# Nanobody substitutions against a SnoaL-like protein

The target was a SnoaL-like domain-containing protein from Nocardiaceae.

Target sequence: MSEITHADVVYGVQTAIAMYTQALDTGRTDDIVATFGAEATSEIDGVGTFQGHDALQEVYAGMVPTAPQRHLVGNIVITSWTAGEAAATSDLVFLLRGENGWAVQLLGRYEDVLVRDGDAWLFRSRKLSLTM

Starting nanobody, numbered sequentially along the chain: QVQLQESGGGLVQAGGSLRLSCAASGNTSSIYAMGWYRQAPGKEREFVASINVLGFTKYADSVKGRFTISRDNAKNTVYLQMNSLKPEDTAVYYCAVTDFKDRNDPDGYAYWGQGTQVTVSS

Modelled complex:
């Protein structure tokens, strides 16, 4: 098998973040949960900390959009990595479309740990901190 | 200081529907969550539903599947659509808000409306 490179890790981490984000903004709760490992945690500022797919399914089912929205995630930095695990930080801009068009609702920061599972990288932990 | 104005209460027959509204005014820029509580005569005030700035919704078990909370952030307004109403839903319904600084406090509702009466006849 080919050894995992830094570029492979960057690609895998960025793919997991994008898949989570697009699933969240389109209300695809099963796809959100699929970005997490079976025993993974999601810590959501102001909401709580949730572990395992059953708890994650329940909390993300409560976040199905009722209006057009976008989570835009950028400034993704791999802060440490091995062939099987990576840590990353990133910034969030959350937008909603209202009567007067799209507007920024909040800013945030993700602190993530991901593990490799076959051809995919899955969150082991994802922590969102918000700024308003 | 945030001022909350509820509307939409009234008398309705069992099985009917009502839609409550709560408009926030004043210093609204730091509102983190908006929600509804209710209090029937002789009973303690109880949680009904809430929605936060992330769009996360919560419901009391007694109203799941019958009530839906939604928001219009441009108007700083939250709505409670109440379907399949039962006599047990009879109460004064209060709007409440959580400020961003209190987002992790389960008792962090800093501002309350005056309430709107919902009466469900059998």
């Amino acid at each position: 098998m080919s050894e995992i490179t830094h570029a492979d890790v960057v690609y895998g981490v960025q793919t997991a973040i994008a898949m989570y984000t697009q699933a969240l903004d389109t209300g695809r709760t099963d796809d959100i949960v699929a970005t997490f490992g079976a025993e993974a945690t999601s810590e959501i500022d102001g909401v709580g900390t949730f572990q395992g797919h059953d708890a994650l399914q329940e909390v993300y089912a409560g976040m199905v959009p009722t209006a057009p929205q976008r989570h835009l995630v950028g400034n993704i930095v791999i802060t440490s990595w091995t062939a099987g695990e990576a840590a990353a930080t990133s910034d969030l801009v959350f937008l909603l479309r209202g009567e007067n068009g799209w507007a920024v609702q909040l800013l945030g920061r993700y602190e993530d740990v991901l593990v490799r599972d076959g051809d995919a990288w899955l969150f082991r932990s994802r922590k969102l901190s918000l700024t308003m | 200081q945030v001022q909350l104005q509820e509307s939409g209460g009234g008398l309705v027959q069992a099985g009917g529907s009502l839609r409550l509204s709560c408009a926030a005014s004043g210093n609204t820029s730091s509102i983190y969550a908006m929600g509804w509580y209710r209090q029937a005569p002789g009973k303690e005030r109880e949680f009904v539903a809430s929605i936060n700035v992330l769009g996360f919704t919560k419901y009391a078990d007694s109203v799941k599947g019958r009530f839906t909370i939604s928001r219009d952030n441009a108007k700083n307004t939250v709505y409670l659509q109440m379907n399949s109403l039962k006599p047990e839903d009879t109460a004064v319904y209060y709007c409440a808000v959580t400020d961003f600084k209190d987002r992790n406090d389960p008792d962090g509702y800093a501002y309350w409306g005056q309430g709107t009466q919902v009466t469900v006849s059998s």

All structures and binding outcomes described here were predicted computationally rather than measured.

## Round 1: Phe100Lys

Phe100Lys greatly weakened predicted binding relative to the starting parent sequence. In CDR3, Phe100 had rested against target Leu130, Thr131 and Met132, but with lysine the nanobody could not be placed reliably. A flexible, charged side chain was probably a poor replacement for a ring on this largely nonpolar patch.

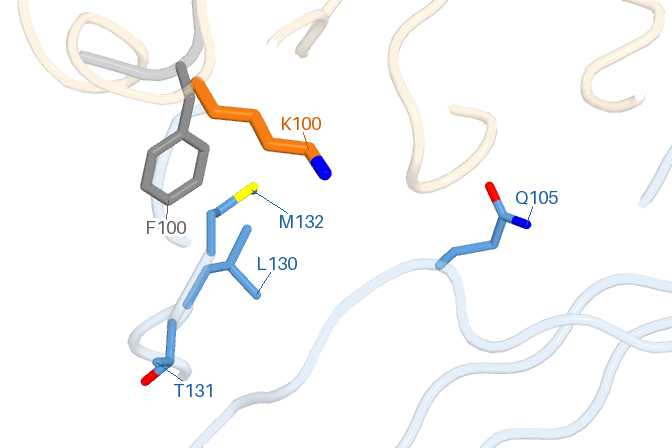
Phe100Lys, with the old side chain in gray, the new one in orange, and target Gln105, Leu130, Thr131 and Met132 in blue. These views use one predicted model apiece and draw its polar contacts as dashes; some don't hold up in repeat predictions, and the text doesn't count them.

## Round 2: Ile31Phe + Tyr32His + Thr57His + Arg103Gln

When these substitutions were introduced, the modelled complex was far weaker. Binder Tyr32 and Arg103 had both engaged target Asp45 and Gly46, the arginine forming a salt bridge to the aspartate, and neither replacement held a contact. Binder His57 added a hydrogen bond to the target's Val64 backbone, but the nanobody shifted and its Phe100 lost its packing.

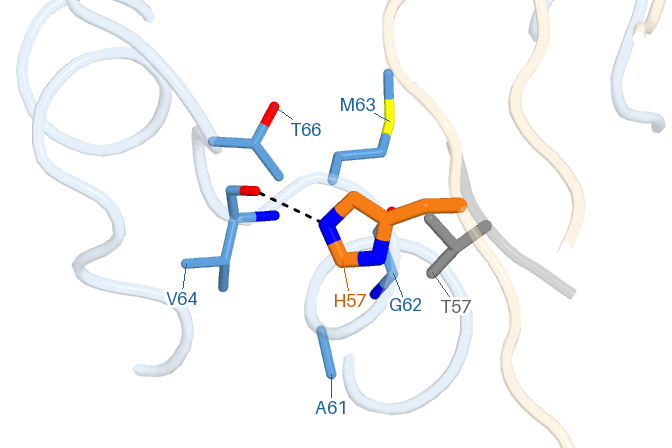
Thr57His beside target Gly62, Met63 and Val64.

## Round 3: Tyr32Trp + Leu54Lys + Phe56Ser + Thr57Ser

This combination severely weakened the predicted interaction, leaving no dependable binding orientation. In CDR2, Leu54 had lain against target Met63, Leu106 and Leu130, and Phe56 against target Val47, Val59, Gly62 and Met63. A charge and a small polar group likely suited those greasy surfaces badly, although neither was tested alone.

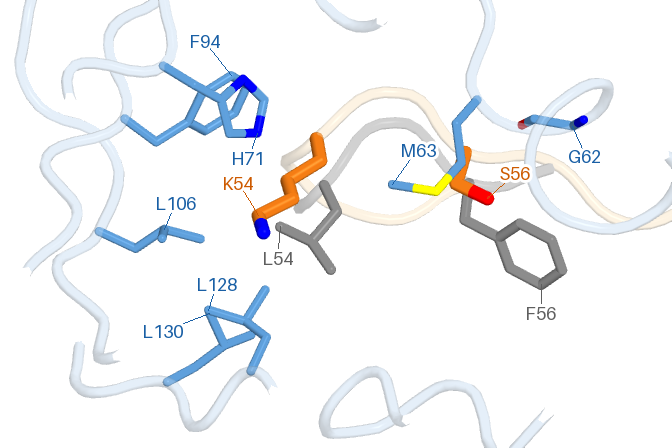
Leu54Lys + Phe56Ser superimposed on the parent's pose, near target Met63, Leu106 and Leu130.

## Round 4: Ile31Gln + Tyr32Gly + Phe56Asn + Asn104Thr

These changes appeared to leave predicted affinity far lower, and no convincing complex emerged. They removed the binder rings that had covered target Gly46 and the surface around Val59, along with the asparagine that had hydrogen-bonded to the Gly46 backbone. Lost aromatic packing was a plausible cause.

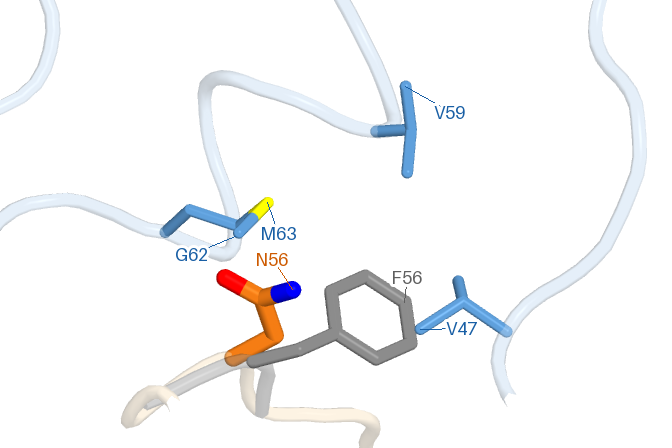
Phe56Asn superimposed on the parent's pose, with target Val47, Val59, Gly62 and Met63.

## Round 5: Ile31Arg + Leu54Tyr + Gly55Asn + Arg103Leu

With this set, computed binding fell far below that of the parent sequence. Binder Gly55 had just grazed target Gly62 and Met63, so enlarging both it and its neighbour Leu54 may have crowded CDR2. Leucine at 103 also had no charge to offer target Asp45. The variant's placement was too uncertain to check either idea.

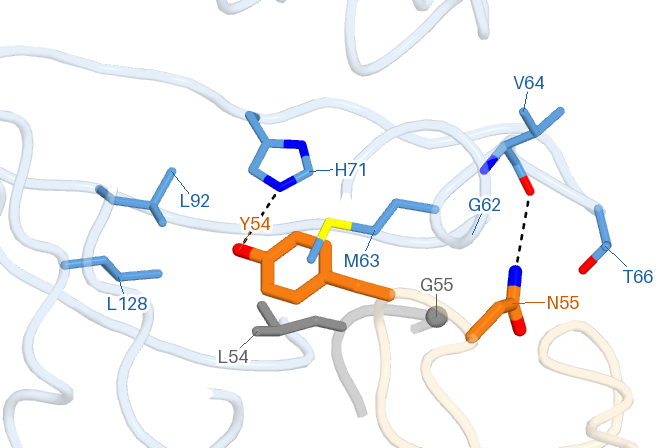
Leu54Tyr + Gly55Asn near target Gly62, Met63, Val64 and Leu128.

## Round 6: Phe56Tyr + Thr57Ile + Phe100Trp + Lys101Glu

Once these substitutions were in, the predicted complex was tighter, and the variant became the parent sequence. Binder Tyr56 and Trp100 kept the partners of the phenylalanines they replaced. Binder Ile57 gave up threonine's side-chain hydrogen bond to target Gly62 but retained the bond between their backbones, while position 101 still made no lasting contact.

Elsewhere, binder Val53 lost its contact with target Met132, and binder Leu54 with target Met63. The larger aromatic side chains may have covered their patches more fully, but no single substitution could be credited.

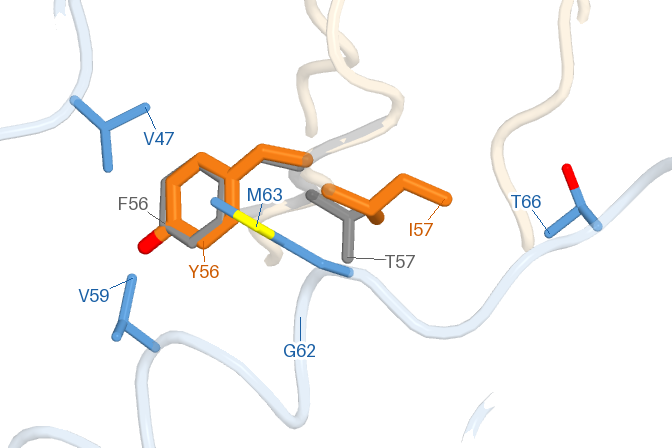
Phe56Tyr + Thr57Ile with target Val47, Val59, Gly62, Met63 and Thr66.

## Round 7: Ser29Trp + Tyr32Lys + Val53Leu + Asn104Tyr

The main effect of this set was a much weaker modelled interaction. Binder Lys32 formed a salt bridge with target Asp45, but Tyr104 lost the hydrogen bonds that asparagine had made to target Asp45 and Gly46. The nanobody moved, its Ala33 and Asn52 gaining contacts while its Tyr56 left target Val47, Val59 and Gly62. The gains apparently did not repay the losses.

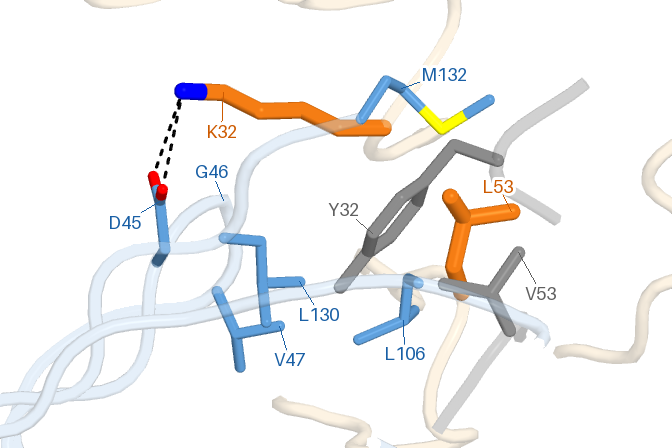
Tyr32Lys + Val53Leu near target Asp45, Gly46, Leu106 and Leu130.

## Round 8: Tyr32Trp + Leu54Gly + Tyr56His + Arg103Ser

Expected affinity came out far lower with these substitutions, and the binding geometry was unresolved. Glycine removed the side chain that had met target Leu106, Leu128 and Leu130, and serine could not replace the salt bridge to target Asp45. Either loss could have contributed, as could the altered rings.

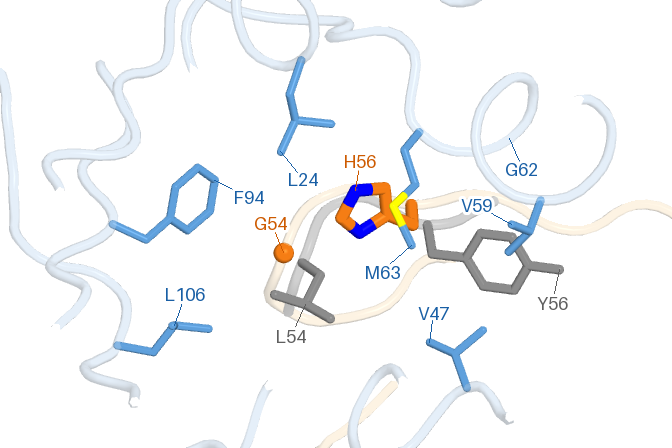
Leu54Gly + Tyr56His superimposed on the parent's pose, near target Val47, Val59, Met63 and Leu106.

## Round 9: Ser29Leu + Tyr32Phe + Asn52Arg + Arg103Glu

This group sharply weakened predicted binding relative to the parent sequence, with no trustworthy placement on the target. Glutamate put a negative charge where arginine had paired with target Asp45, making repulsion a reasonable suspect. Arginine may also have been too bulky for binder position 52, where asparagine had only brushed target Val47.

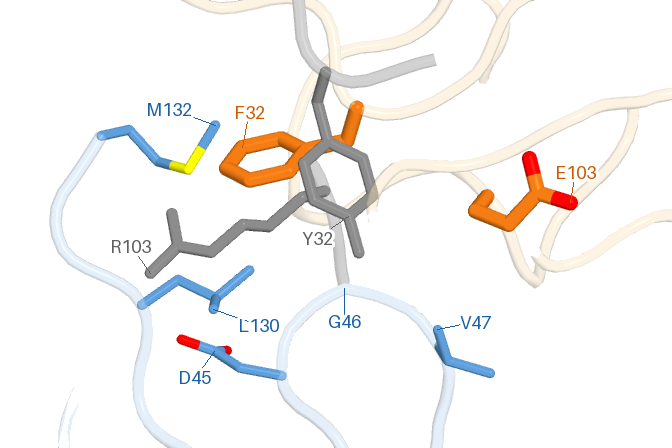
Tyr32Phe + Arg103Glu near target Asp45, Gly46, Val47 and Leu130.

## Round 10: Tyr56Arg

When Tyr56Arg was introduced, the computed complex was much weaker. Arginine still reached target Val47, Val59 and Met63 and lost only Gly62, which hardly explained so large a drop. Presumably a charged, flexible chain could not match a flat ring on that nonpolar surface.

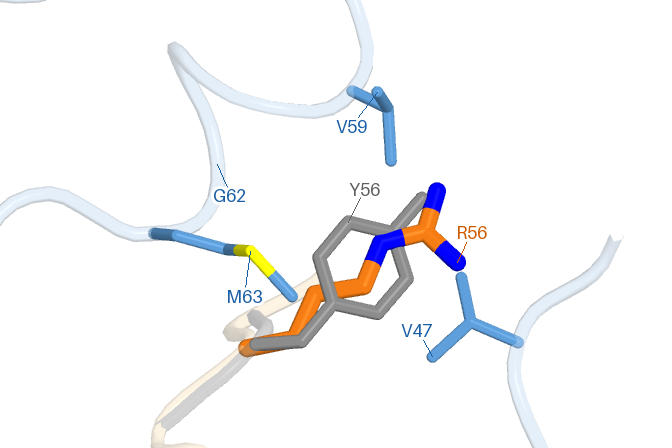
Tyr56Arg with target Val47, Val59, Gly62 and Met63.

## Round 11: Tyr32Phe + Asp99Thr + Asp102Gly + Ala110Gly

Together, these substitutions left the predicted interaction essentially alone, and they were not carried forward. Binder Phe32 lost tyrosine's hydrogen bond to the target's Asp45 backbone, stayed against Gly46 and picked up Leu130. The altered CDR3 positions made no persistent target contact before or after.

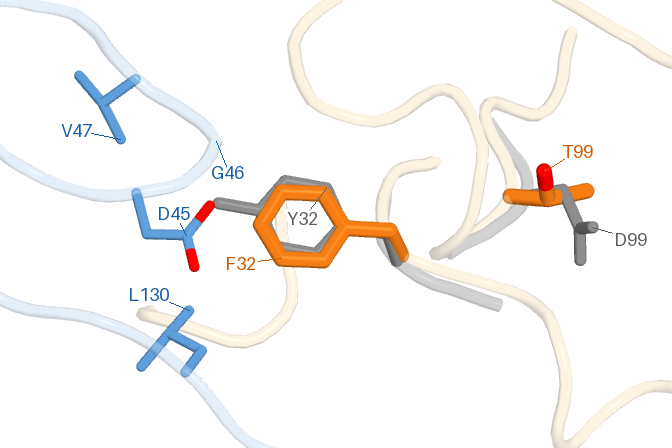
Tyr32Phe + Asp99Thr with target Asp45, Gly46, Val47 and Leu130.

## Round 12: Asp102Arg

Asp102Arg seemed to leave modelled affinity about where it was, so the parent sequence stood. Neither side chain engaged the target consistently, which probably explained why a charge reversal was tolerated right beside binder Arg103.

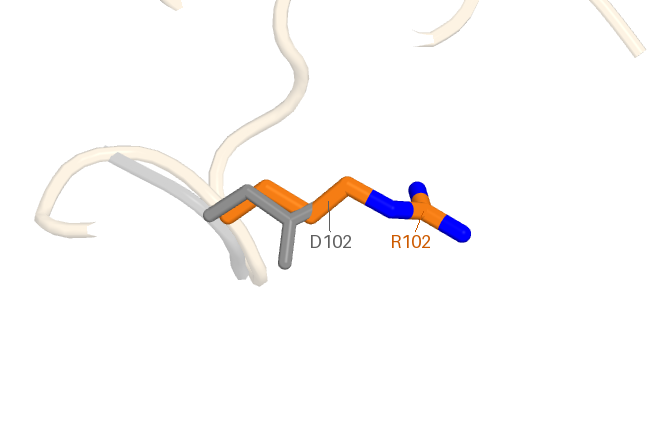
Asp102Arg, with no target residue near enough to be drawn.

## Round 13: Asn52Ser

Asn52Ser weakened predicted binding relative to the parent sequence. Asparagine had made only glancing contact with target Val47, and serine made none that lasted. That small difference did not account for the result, and asparagine may instead have helped shape CDR2.

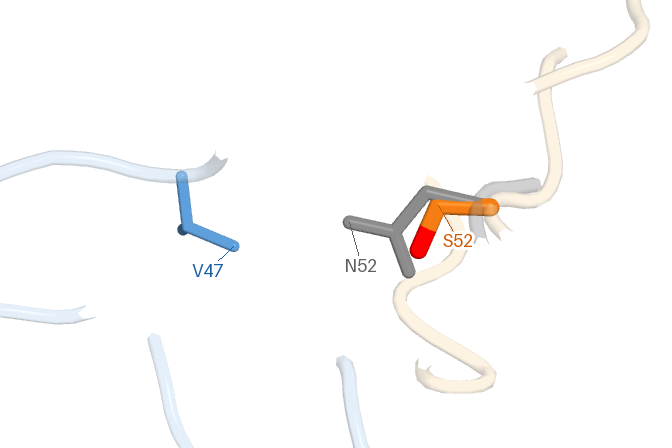
Asn52Ser near target Val47.

## Round 14: Val53Ser

With Val53Ser, the complex was predicted to be about as tight as before, and the parent sequence was retained. Serine still touched target Leu106, suggesting that this contact did not require valine. Binder Tyr32 also lost its hydrogen bond to the target's Asp45 backbone, at no evident cost.

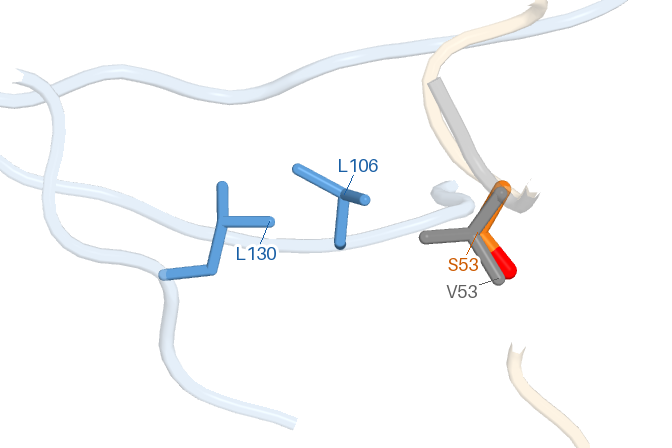
Val53Ser near target Leu106 and Leu130.

## Round 15: Tyr32Phe

On its own, Tyr32Phe strengthened the predicted interaction and was kept. Removing the hydroxyl sacrificed the hydrogen bond to the target's Asp45 backbone, but the ring now lay against target Leu130 as well as Gly46. Nonpolar packing was apparently worth more here. By inference, the accompanying substitutions had offset this benefit in round 11 and overwhelmed it in round 9.

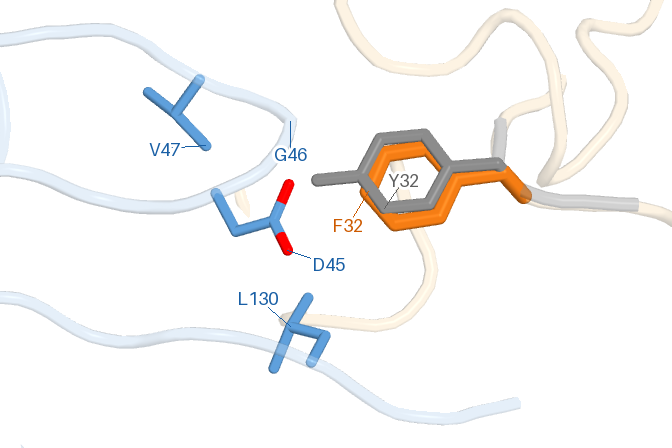
Tyr32Phe with target Asp45, Gly46, Val47 and Leu130.

## The final design: Tyr32Phe + Phe56Tyr + Thr57Ile + Phe100Trp + Lys101Glu

The best design combined rounds 6 and 15. It was predicted to bind far better than the starting nanobody, with a confidently modelled interface.

Final sequence: QVQLQESGGGLVQAGGSLRLSCAASGNTSSIFAMGWYRQAPGKEREFVASINVLGYIKYADSVKGRFTISRDNAKNTVYLQMNSLKPEDTAVYYCAVTDWEDRNDPDGYAYWGQGTQVTVSS

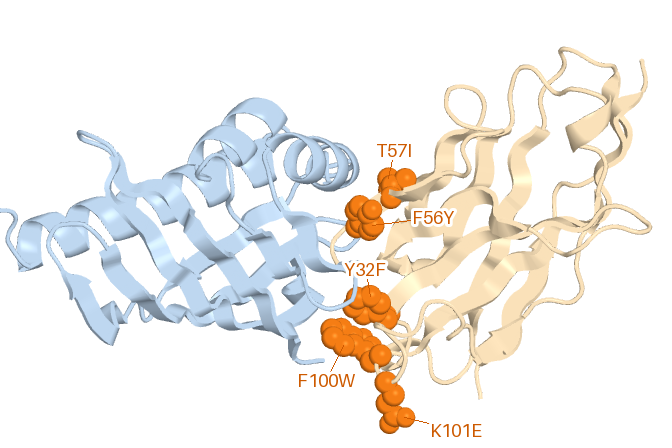
The final complex, with the target in pale blue, the binder in pale orange and the substituted side chains as orange spheres.

The predictions favored aromatic side chains on the target's nonpolar patches: binder Phe32 against Gly46 and Leu130, Tyr56 against Val47, Val59, Gly62 and Met63, and Trp100 against Leu130, Thr131 and Met132. Of these, only Phe32 was shown to help in isolation. Binder Leu54 added aliphatic contact with target Leu106 and Leu130.

Around that core, the favored design kept binder Arg103 and Asn104 on target Asp45 and Gly46, the backbone of binder residue 57 bonded to target Gly62, and framework Asn73 bonded to target Gln105. Binder position 52 did better with asparagine than serine, whereas 53 tolerated serine and 102 arginine.

The predictions argued most directly against replacing the rings at binder positions 56 and 100 with positively charged chains. Every variant lacking Leu54 or Arg103 also fared badly, though always alongside other changes, so the cautious reading was to keep both.